# Mutations in an antibody Fv at the F65–P111 surface of an M67 family peptidase

The target is an M67 family peptidase from Chloroflexota; the sequence shown may be one domain of it. The binder is an antibody Fv.

Target: MRCLGCSDLDAMSVVFRLRKKHWQQMRADAAHKAPEEACGLVAGLEGTSTKVYAVENSLHSPVKFRMDAQQQVDAFLKIEKKGWELAAIYHSHPNGPETPSITDIAEAAYPDVIHLIWSGLNGEWQCRGFIIRQGAFVEIGLEVLDQE

Starting Fv, VH and VL: VH: QVQLVQSGGEVKKPGASVKVSCKASGYTFTTYSMSWVRQAPGQGLEWMGWINTVNGKTNYEQKFQGRVTMTTDTSTGTAYMELRSLTSDDTAVYYCARAIIPYGDDGSWGLIDVWGQGTTVTVSS VL: DIQLTQSPDSLAVSLGERATINCKSSQSLLLSNGKNIPLAWYQQKPGQPPKLLIYWASKRASGVPDRFSGSGSGTDFTLTISSLQAEDVAVYYCQQSMDGPVTFGGGTKVDIK

Predicted starting complex, target first:
Amino acid sequence: MRCLGCSDLDAMSVVFRLRKKHWQQMRADAAHKAPEEACGLVAGLEGTSTKVYAVENSLHSPVKFRMDAQQQVDAFLKIEKKGWELAAIYHSHPNGPETPSITDIAEAAYPDVIHLIWSGLNGEWQCRGFIIRQGAFVEIGLEVLDQE
Amino acid sequence: QVQLVQSGGEVKKPGASVKVSCKASGYTFTTYSMSWVRQAPGQGLEWMGWINTVNGKTNYEQKFQGRVTMTTDTSTGTAYMELRSLTSDDTAVYYCARAIIPYGDDGSWGLIDVWGQGTTVTVSS
Amino acid sequence: DIQLTQSPDSLAVSLGERATINCKSSQSLLLSNGKNIPLAWYQQKPGQPPKLLIYWASKRASGVPDRFSGSGSGTDFTLTISSLQAEDVAVYYCQQSMDGPVTFGGGTKVDIK
Repeated sequence: MRCLGCSDLDAMSVVFRLRKKHWQQMRADAAHKAPEEACGLVAGLEGTSTKVYAVENSLHSPVKFRMDAQQQVDAFLKIEKKGWELAAIYHSHPNGPETPSITDIAEAAYPDVIHLIWSGLNGEWQCRGFIIRQGAFVEIGLEVLDQE
Repeated sequence: QVQLVQSGGEVKKPGASVKVSCKASGYTFTTYSMSWVRQAPGQGLEWMGWINTVNGKTNYEQKFQGRVTMTTDTSTGTAYMELRSLTSDDTAVYYCARAIIPYGDDGSWGLIDVWGQGTTVTVSS
Repeated sequence: DIQLTQSPDSLAVSLGERATINCKSSQSLLLSNGKNIPLAWYQQKPGQPPKLLIYWASKRASGVPDRFSGSGSGTDFTLTISSLQAEDVAVYYCQQSMDGPVTFGGGTKVDIK
């Protein structure tokens, strides 16, 4: 584990690179599932996204998410088979907030995985990235790569 | 490549302790839990417990309560299992095995998917 | 605790024939989501650690040949080897992780007749 567990200064220097296709896939998933929270996993390699695995929110809730256990486990195994890593998980807040909610912080797992939050405030979808640990969060940088 | 590499075999006298290490590599250590499973000669698999690699919480099988301590070092990606007050009944191969636990689950379910090579512990007088 | 009982304890099958291994749970196995069955099957060859074959009762793990299949629900589960090969000589274990401590079945030794 390199820098994600480092000081606040090091965490602010972390940038996760999202290929445009993957960014668009997550946005489409969030928009399509609204008003329910969407969720899923993002595979990556060397700090760059390689694939998005949208999964069912088993709660079917506009304010909470729980990834379907089978789809989540299946995605873990597929990511590993490809030689990729779990780079991020995502979920949506159709009505905000733009940062992790009190529930997100309280229930967070995977302190070394990026948490991508999609918010749909004012009819526009935005994505921000965070590391969530021990009742707190730190925002990290996202770079959307413009490639075909 | 995911690997769990365990420390080498040990010979112990009754009453002693043994501490087995399990070095994980090729994955993000804190997204999985670690289980320890043992197998006495000619016998089946016996689950000893789990440790949550994030917060260090443990769940030990009742048979081992008070004699086993499981720990992790997240900076090196290493899990440890220490078994105290050994008797000849503790002669076995000890495996570490990682488990996938669904996000947001408190550990009520997990899939053991990758096993270490095993560490033979022999307890003899 | 959930107990798993495997049958038979040992099984001898001719090459190319079907081997059937049963696993019975003391309680119905179903996660609280009402759809996922937390039962797995492992293969252990002599001198080796166990290897995951089947998870969710019926899903084949990566690299596992098509001749292996899992089935069942509730309390009754089956591992089937449709055409036994020499390399399938091993002990097979079922395992549950639904509730309480993780438990394994007692194992079924499969040999060539």

Residues are numbered sequentially along each chain as shown, not by an antibody scheme. Binder residues carry a VH or VL label, and the rest belong to the target. All structures and changes in binding reported here are predicted; none has been measured.

## The site

The starting Fv covers a target helix that presents A69, Q70, V73, D74, F76, L77, E80 and K81, together with neighbouring loops that contribute E56, F65 to D68, and A108 to D112. The surface is greasy in the middle (V73, F76, L77, Y110) and charged around it (R66, D68, D74, E80).

CDR-H3 supplies most of the heavy-chain contacts. VH Y103 reaches F65, M67, I89 and the A108–Y110 loop, VH I100 lies against V73, F76 and L77, and VH R98 pairs with E80. On the light chain, VL K35 forms salt bridges with E56 and D68, while VL Y55 and VL W56 cover the helix. This Fv is the first current lead.

## VH G104M

VH G104 sits in CDR-H3, with only marginal contact to R66, E107 and A109. The mutation gives it a long, flexible, nonpolar side chain.

When VH G104M is introduced, the modelled complex with the target is weaker. The starting Fv remains the current lead. M104 does reach F65 and E107, but VH T30 loses P111 and VH T31 loses Y110. The new contacts may come at the expense of CDR-H1.

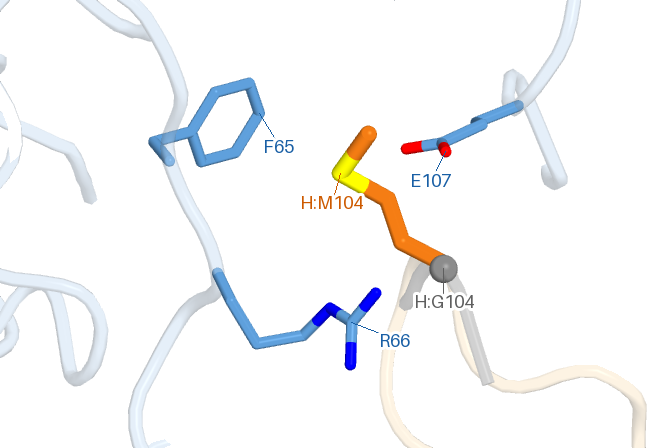
VH G104M in close-up, with the old side chain in gray, the new one in orange and target residues F65, R66 and E107 in blue. Only one of the repeated predictions is pictured each time, with dashes for its possible hydrogen bonds; some don't hold up in repeat predictions, and the text doesn't count them.

## VH G104D

The same glycine, beside R66 and E107, now becomes a short, negatively charged residue.

It would seem from the prediction that VH G104D leaves affinity for the target much lower, and the current lead stands. The model gives no pose reliable enough to read contacts from. Repulsion from E107 is a possible cause, though R66 is also nearby and could have favored the new charge.

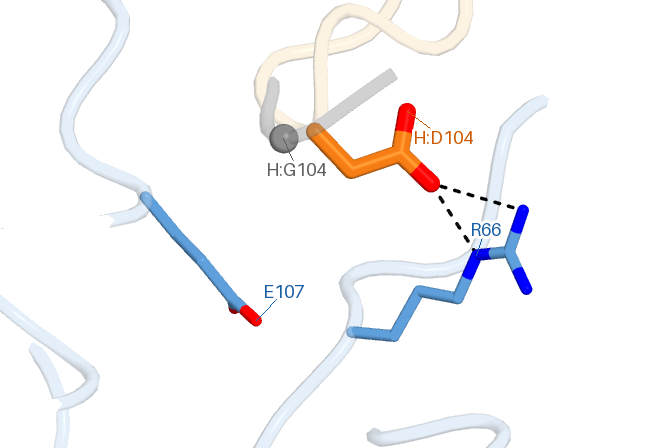
VH G104D in close-up, with target residues R66 and E107.

## VH W109Y

VH W109, also in CDR-H3, lies against V73 on the helix. Tyrosine is smaller but still aromatic.

For VH W109Y, the model expects binding to hold, so the current lead does not change. Y109 still covers V73, and VL N33 gains a hydrogen bond to D68 as VH I101 loses its backbone hydrogen bond to Y110. An aromatic ring of either size probably suits this nonpolar patch.

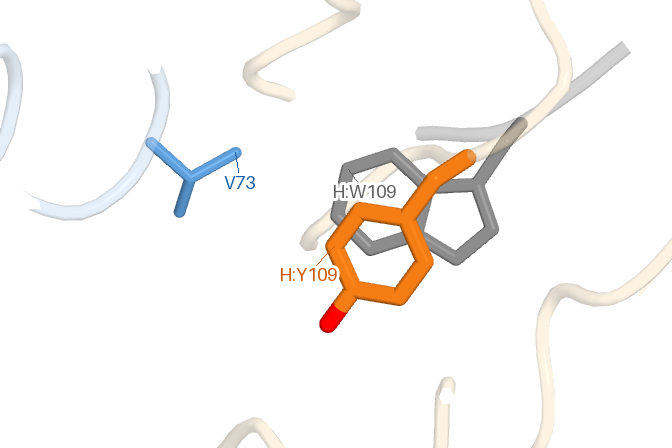
VH W109Y in close-up, with target residue V73.

## VH G104Y / VL L30R / VL N36D

This step puts a large aromatic residue at VH 104 and changes two CDR-L1 positions. VL L30 has no lasting contact with the target; VL N36 touches Q70 and hydrogen-bonds to it.

When VH G104Y/VL L30R/VL N36D is introduced, the complex with the target is predicted to be no different, and the current lead is kept. Y104 spreads over F65, R66, D104, E107 and A108, with a hydrogen bond to D104. R30 finds no stable partner, and VL D36 lies near the like-charged D68. VH Y103 also gives up A108 and A109, so gains and losses may offset each other.

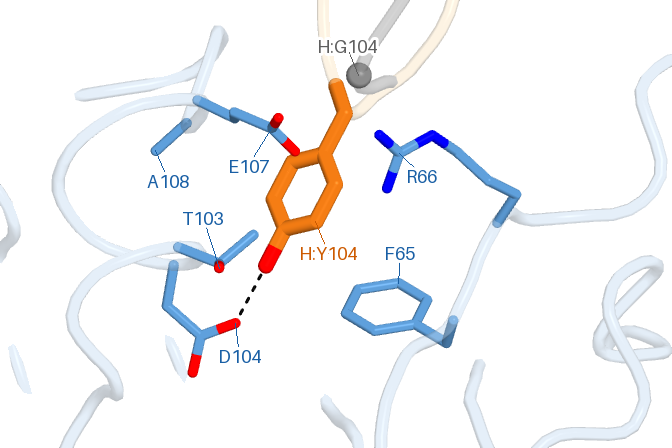
VH G104Y in close-up, with target residues F65, R66, T103, D104, E107 and A108.

## VH P102V / VH D105S / VL W56D

Two CDR-H3 residues and one in CDR-L2 change together. VH P102 touches A69, VH D105 forms a salt bridge with R66, and VL W56 covers A69, Q70 and V73.

It would seem that VH P102V/VH D105S/VL W56D leaves predicted affinity for the target lower; the current lead stays in place. The binder settles in a different pose. V102 reaches R66, M67 and A69, S105 hydrogen-bonds to F65, and VL D56 pairs with R66 but sits near D68. Replacing a broad aromatic with a charge over the helix may contribute, but the step cannot separate the three mutations.

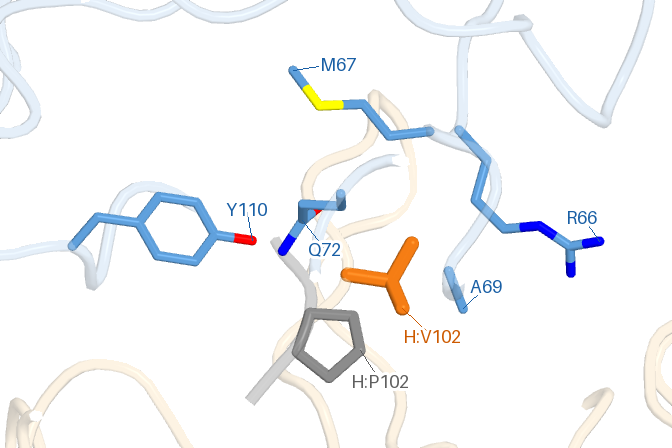
VH P102V in close-up, with target residues R66, M67, A69, Q72 and Y110.

## VL N36D

Here the CDR-L1 mutation is tested alone. VL N36 touches Q70 and hydrogen-bonds to it; aspartate has nearly the same size but adds a negative charge.

For VL N36D, the model expects binding to hold. The current lead carries on unchanged. D36 keeps the hydrogen bond to Q70, which plausibly explains why so little changes.

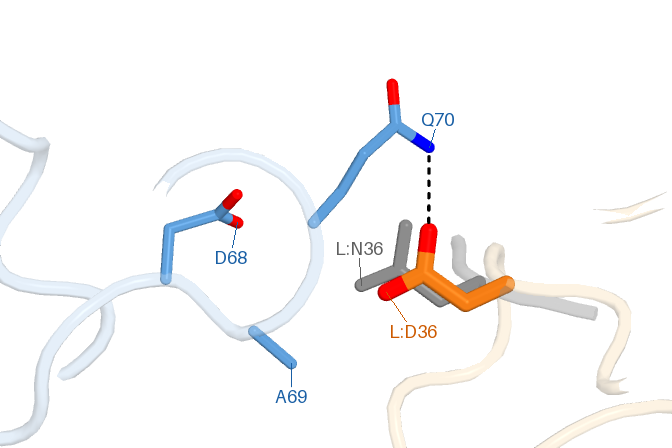
VL N36D in close-up, with target residues D68, A69 and Q70.

## VH T31S

VH T31 in CDR-H1 rests against Y110. Serine keeps the hydroxyl and drops a methyl group.

When VH T31S is introduced, the complex with the target is predicted to be far weaker, and the current lead is retained. No dependable pose emerges, so the new contacts are unknown. Less nonpolar surface facing Y110 fits the direction of the result, but hardly accounts for its size.

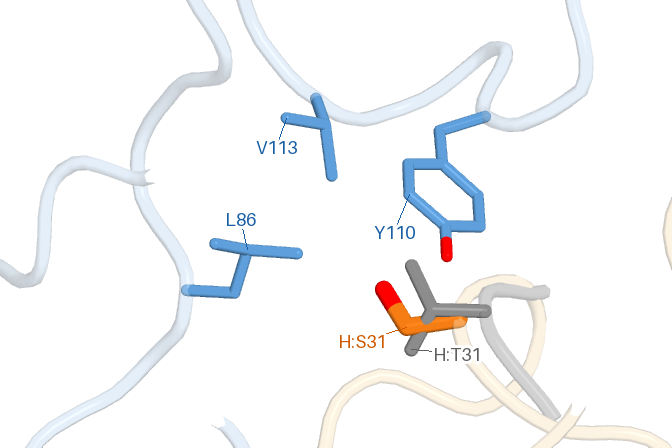
VH T31S in close-up, with target residues L86, Y110 and V113.

## VH T30Q

The neighbouring VH T30 touches P111 and hydrogen-bonds to D112. Glutamine is longer and still polar.

It would seem that VH T30Q leaves predicted affinity for the target where it was, and the current lead persists. Q30 keeps P111 but not the hydrogen bond to D112. Nearby, VH T28 now touches D112 and VH T31 reaches F76, which may compensate.

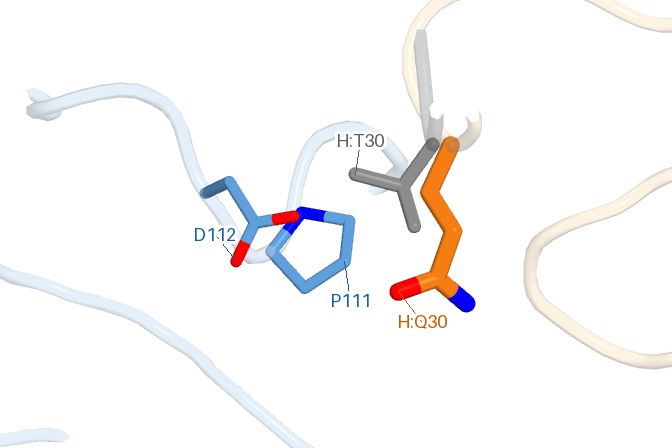
VH T30Q in close-up, with target residues P111 and D112.

## VH T28D / VH Y103S / VL Y55V

VH T28 in CDR-H1 makes only slight contact with D112. VH Y103 is the broad CDR-H3 contact described above, and VL Y55, a framework residue, touches V73 and L77 and hydrogen-bonds to D74. All three change at once.

For VH T28D/VH Y103S/VL Y55V, the model expects binding to fall sharply. The current lead is not replaced. Without a trustworthy pose, no new contacts can be assigned. Losing two aromatic side chains and placing a negative charge near D112 are both plausible causes, and the step does not separate them.

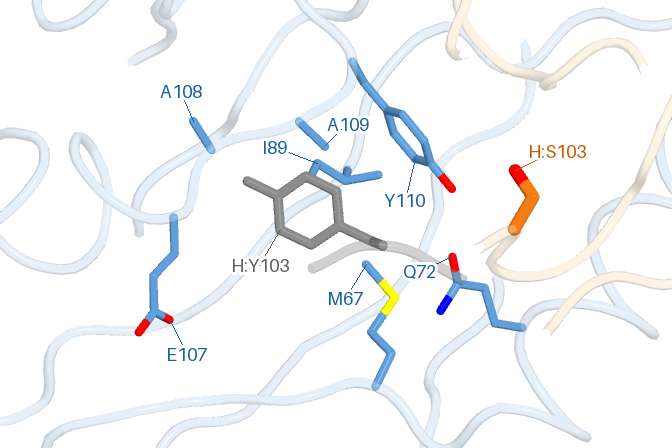
VH Y103S in close-up, laid onto the earlier design's pose, with target residues M67, Q72, I89, E107, A108, A109 and Y110.

## VH P102I / VH Y103T / VL S62T

VH P102 touches A69, VH Y103 is again the broad contact, and VL S62 in CDR-L2 touches K81. The replacements are a branched nonpolar residue and two threonines.

When VH P102I/VH Y103T/VL S62T is introduced, the complex with the target is predicted to be far weaker, leaving the current lead as it was. The pose is again too uncertain to interpret. Small, polar threonine may cover the nonpolar surface near VH 103 poorly, but the other mutations could share the blame.

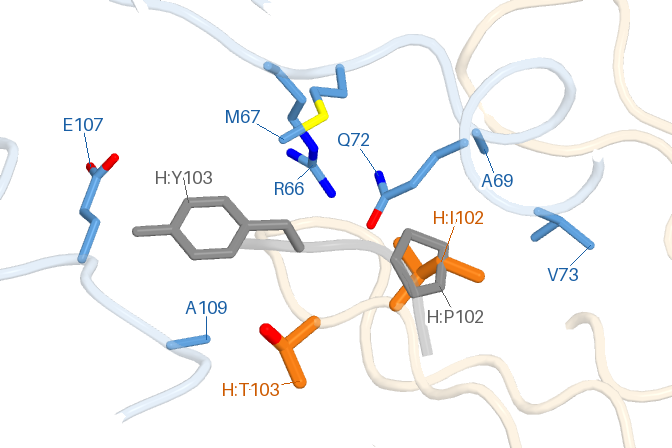
VH Y103T and VH P102I in close-up, laid onto the earlier design's pose, with target residues R66, M67, A69, Q72, V73, E107 and A109.

## VH T30L

VH T30, with its P111 contact and D112 hydrogen bond, now becomes fully nonpolar.

It would seem that VH T30L leaves predicted affinity for the target where it was, so the current lead holds its place. L30 still touches P111, while the hydrogen bond to D112 is gone. As with glutamine, that bond appears dispensable.

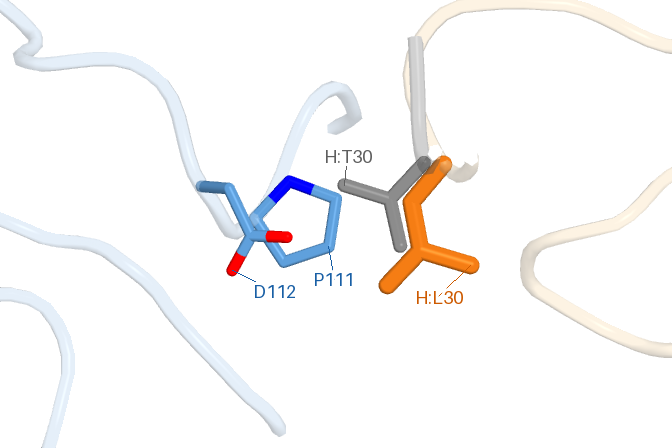
VH T30L in close-up, with target residues P111 and D112.

## VL A61L

VL A61 in CDR-L2 makes no lasting contact with the target. Leucine extends the nonpolar side chain.

For VL A61L, the model expects binding to rise. This variant becomes the current lead. L61 now reaches L77 on the helix, and the added nonpolar contact is the likely reason.

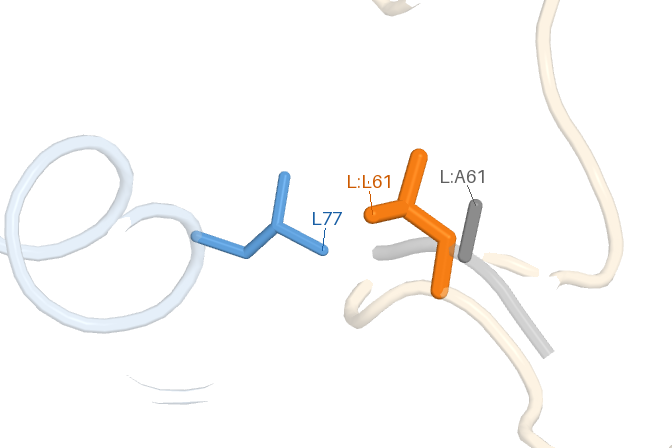
VL A61L in close-up, with target residue L77.

## VH T31L / VH G104M / VL N33D

On the A61L background, VH T31 still rests against Y110, VH G104 makes marginal contact, and VL N33 in CDR-L1 grazes A69. The step enlarges two heavy-chain side chains and adds a light-chain charge.

When VH T31L/VH G104M/VL N33D is introduced, the complex with the target is predicted to be far tighter, and the triple mutant becomes the current lead. L31 touches M1, C3, L86 and Y110; M104 touches F65, R66 and E107. VL D33 lies near like-charged D68, an unlikely source of gain. Added nonpolar contact is the more plausible one, though the mutations were not separated here.

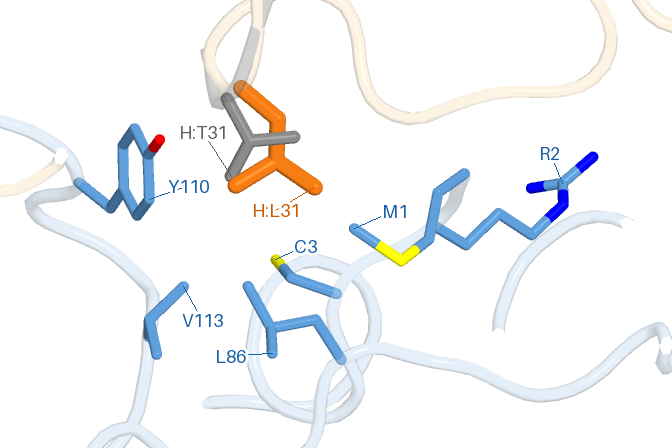
VH T31L in close-up, with target residues M1, R2, C3, L86, Y110 and V113.

## VH D106Y

In the current lead, VH D106 of CDR-H3 forms a salt bridge with R66. Tyrosine removes the charge and adds an aromatic ring.

It would seem that VH D106Y leaves predicted affinity for the target lower, and the current lead goes forward without it. Y106 finds no lasting contact, so the lost salt bridge is the likely reason.

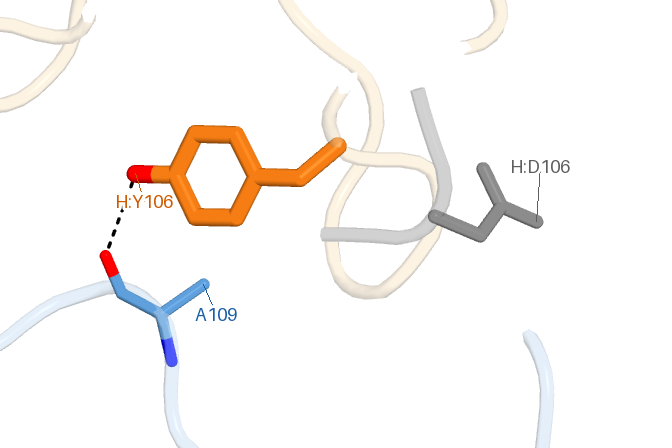
VH D106Y in close-up, with the old binder laid onto the new pose and target residue A109 drawn.

## VH L31M / VH L111V / VL Y55F

VH L31 touches M1, C3, L86 and Y110; VH L111 in CDR-H3 touches V73; VL Y55 contacts V73, L77 and D74. Each mutation is conservative.

For VH L31M/VH L111V/VL Y55F, the model expects binding to fall sharply, and the current lead survives. M31 loses M1 and C3 but gains V113, V111 keeps V73, and VL F55 keeps only L77. The lost hydrogen bond to D74 may matter, but these contacts do not fully explain so large a drop.

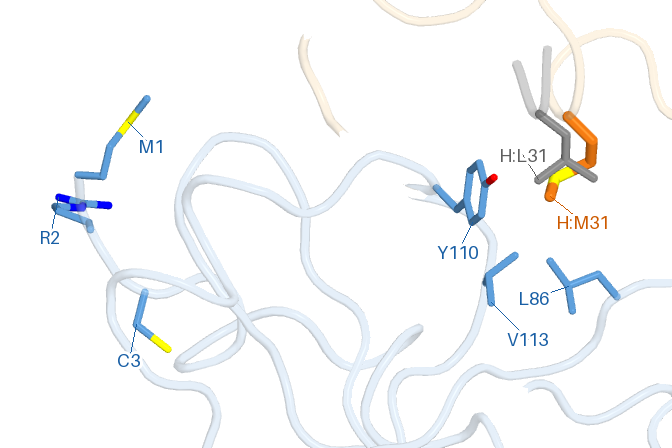
VH L31M in close-up, with target residues M1, R2, C3, L86, Y110 and V113.

## VH Y103V / VH D106Y / VL K59S

VH Y103 now contacts F65, I89, A108, Y110 and H115, including a hydrogen bond to H115, while its backbone bonds to Q72 and A109. VH D106 pairs with R66, and VL K59 in CDR-L2 pairs with D74. The step swaps in a smaller nonpolar residue and removes two charges.

When VH Y103V/VH D106Y/VL K59S is introduced, the complex with the target is predicted to be tighter, making this the current lead. V103 touches F65, M67, Q72, I89 and Y110 and keeps both backbone links. Y106 again lacks a lasting contact, and VL S59 hydrogen-bonds to Q70. A compact nonpolar residue may suit the pocket around VH 103, but the gain belongs to the combination.

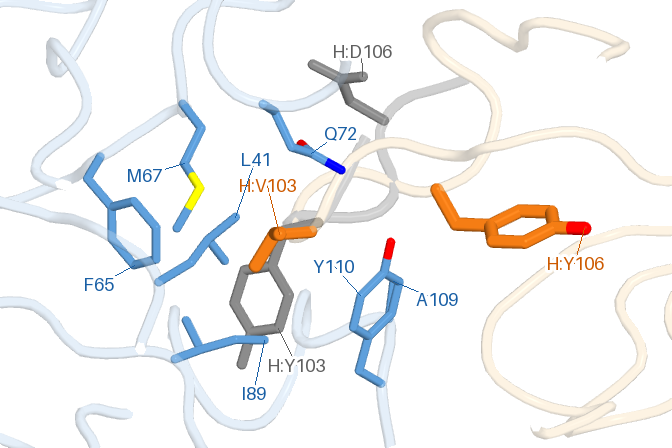
VH Y103V and VH D106Y in close-up, with target residues L41, F65, M67, Q72, I89, A109 and Y110.

## The final design

The last lead is the best design overall, with predicted binding far stronger than that of the starting Fv. It carries VH T31L/Y103V/G104M/D106Y and VL N33D/K59S/A61L.

Final Fv, VH and VL: VH: QVQLVQSGGEVKKPGASVKVSCKASGYTFTLYSMSWVRQAPGQGLEWMGWINTVNGKTNYEQKFQGRVTMTTDTSTGTAYMELRSLTSDDTAVYYCARAIIPVMDYGSWGLIDVWGQGTTVTVSS VL: DIQLTQSPDSLAVSLGERATINCKSSQSLLLSDGKNIPLAWYQQKPGQPPKLLIYWASSRLSGVPDRFSGSGSGTDFTLTISSLQAEDVAVYYCQQSMDGPVTFGGGTKVDIK

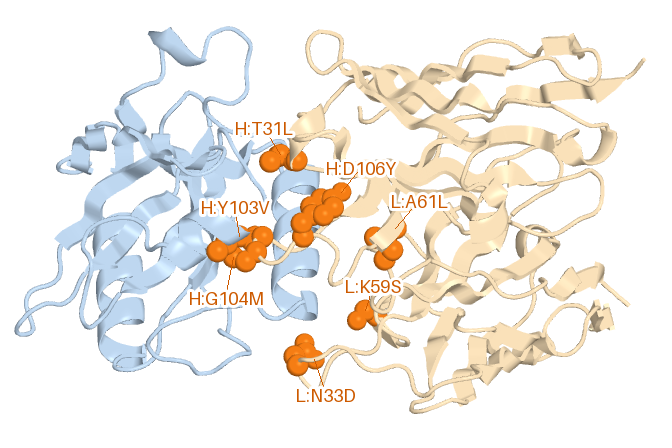
The whole final complex, with the target in pale blue, the binder in pale orange and the side chains that differ from the start as orange spheres.

## What this target wants from a binder

The predictions favor nonpolar side chains over the middle of the site. The clearest case is VL 61, where leucine helps on its own by reaching L77. At VH 31, serine is strongly disfavored, while leucine belongs to a much improved combination and contacts M1, C3 and Y110; methionine appears only in a losing combination, so its own effect is open. VH 109 accepts tryptophan or tyrosine against V73.

VH 103 faces F65, M67, I89 and Y110. Tyrosine serves there and valine is part of a gain, whereas serine and threonine occur only in combinations that fall sharply. A nonpolar or aromatic residue is the safer choice.

VH 104 depends on context: methionine lowers predicted binding in the starting Fv yet sits in the final one. Aspartate is best avoided there, near E107.

Charge needs matching. VH R98 opposite E80, VL K35 opposite E56 and D68, and VH D105 opposite R66 all persist in the final model. Losing VH D106 costs binding when tested alone, although the final combination tolerates it. VL Y55 and VL W56 are worth keeping over the helix, but the evidence comes only from grouped mutations. VH 30 and VL 36 are forgiving and offer little to gain from the changes tried.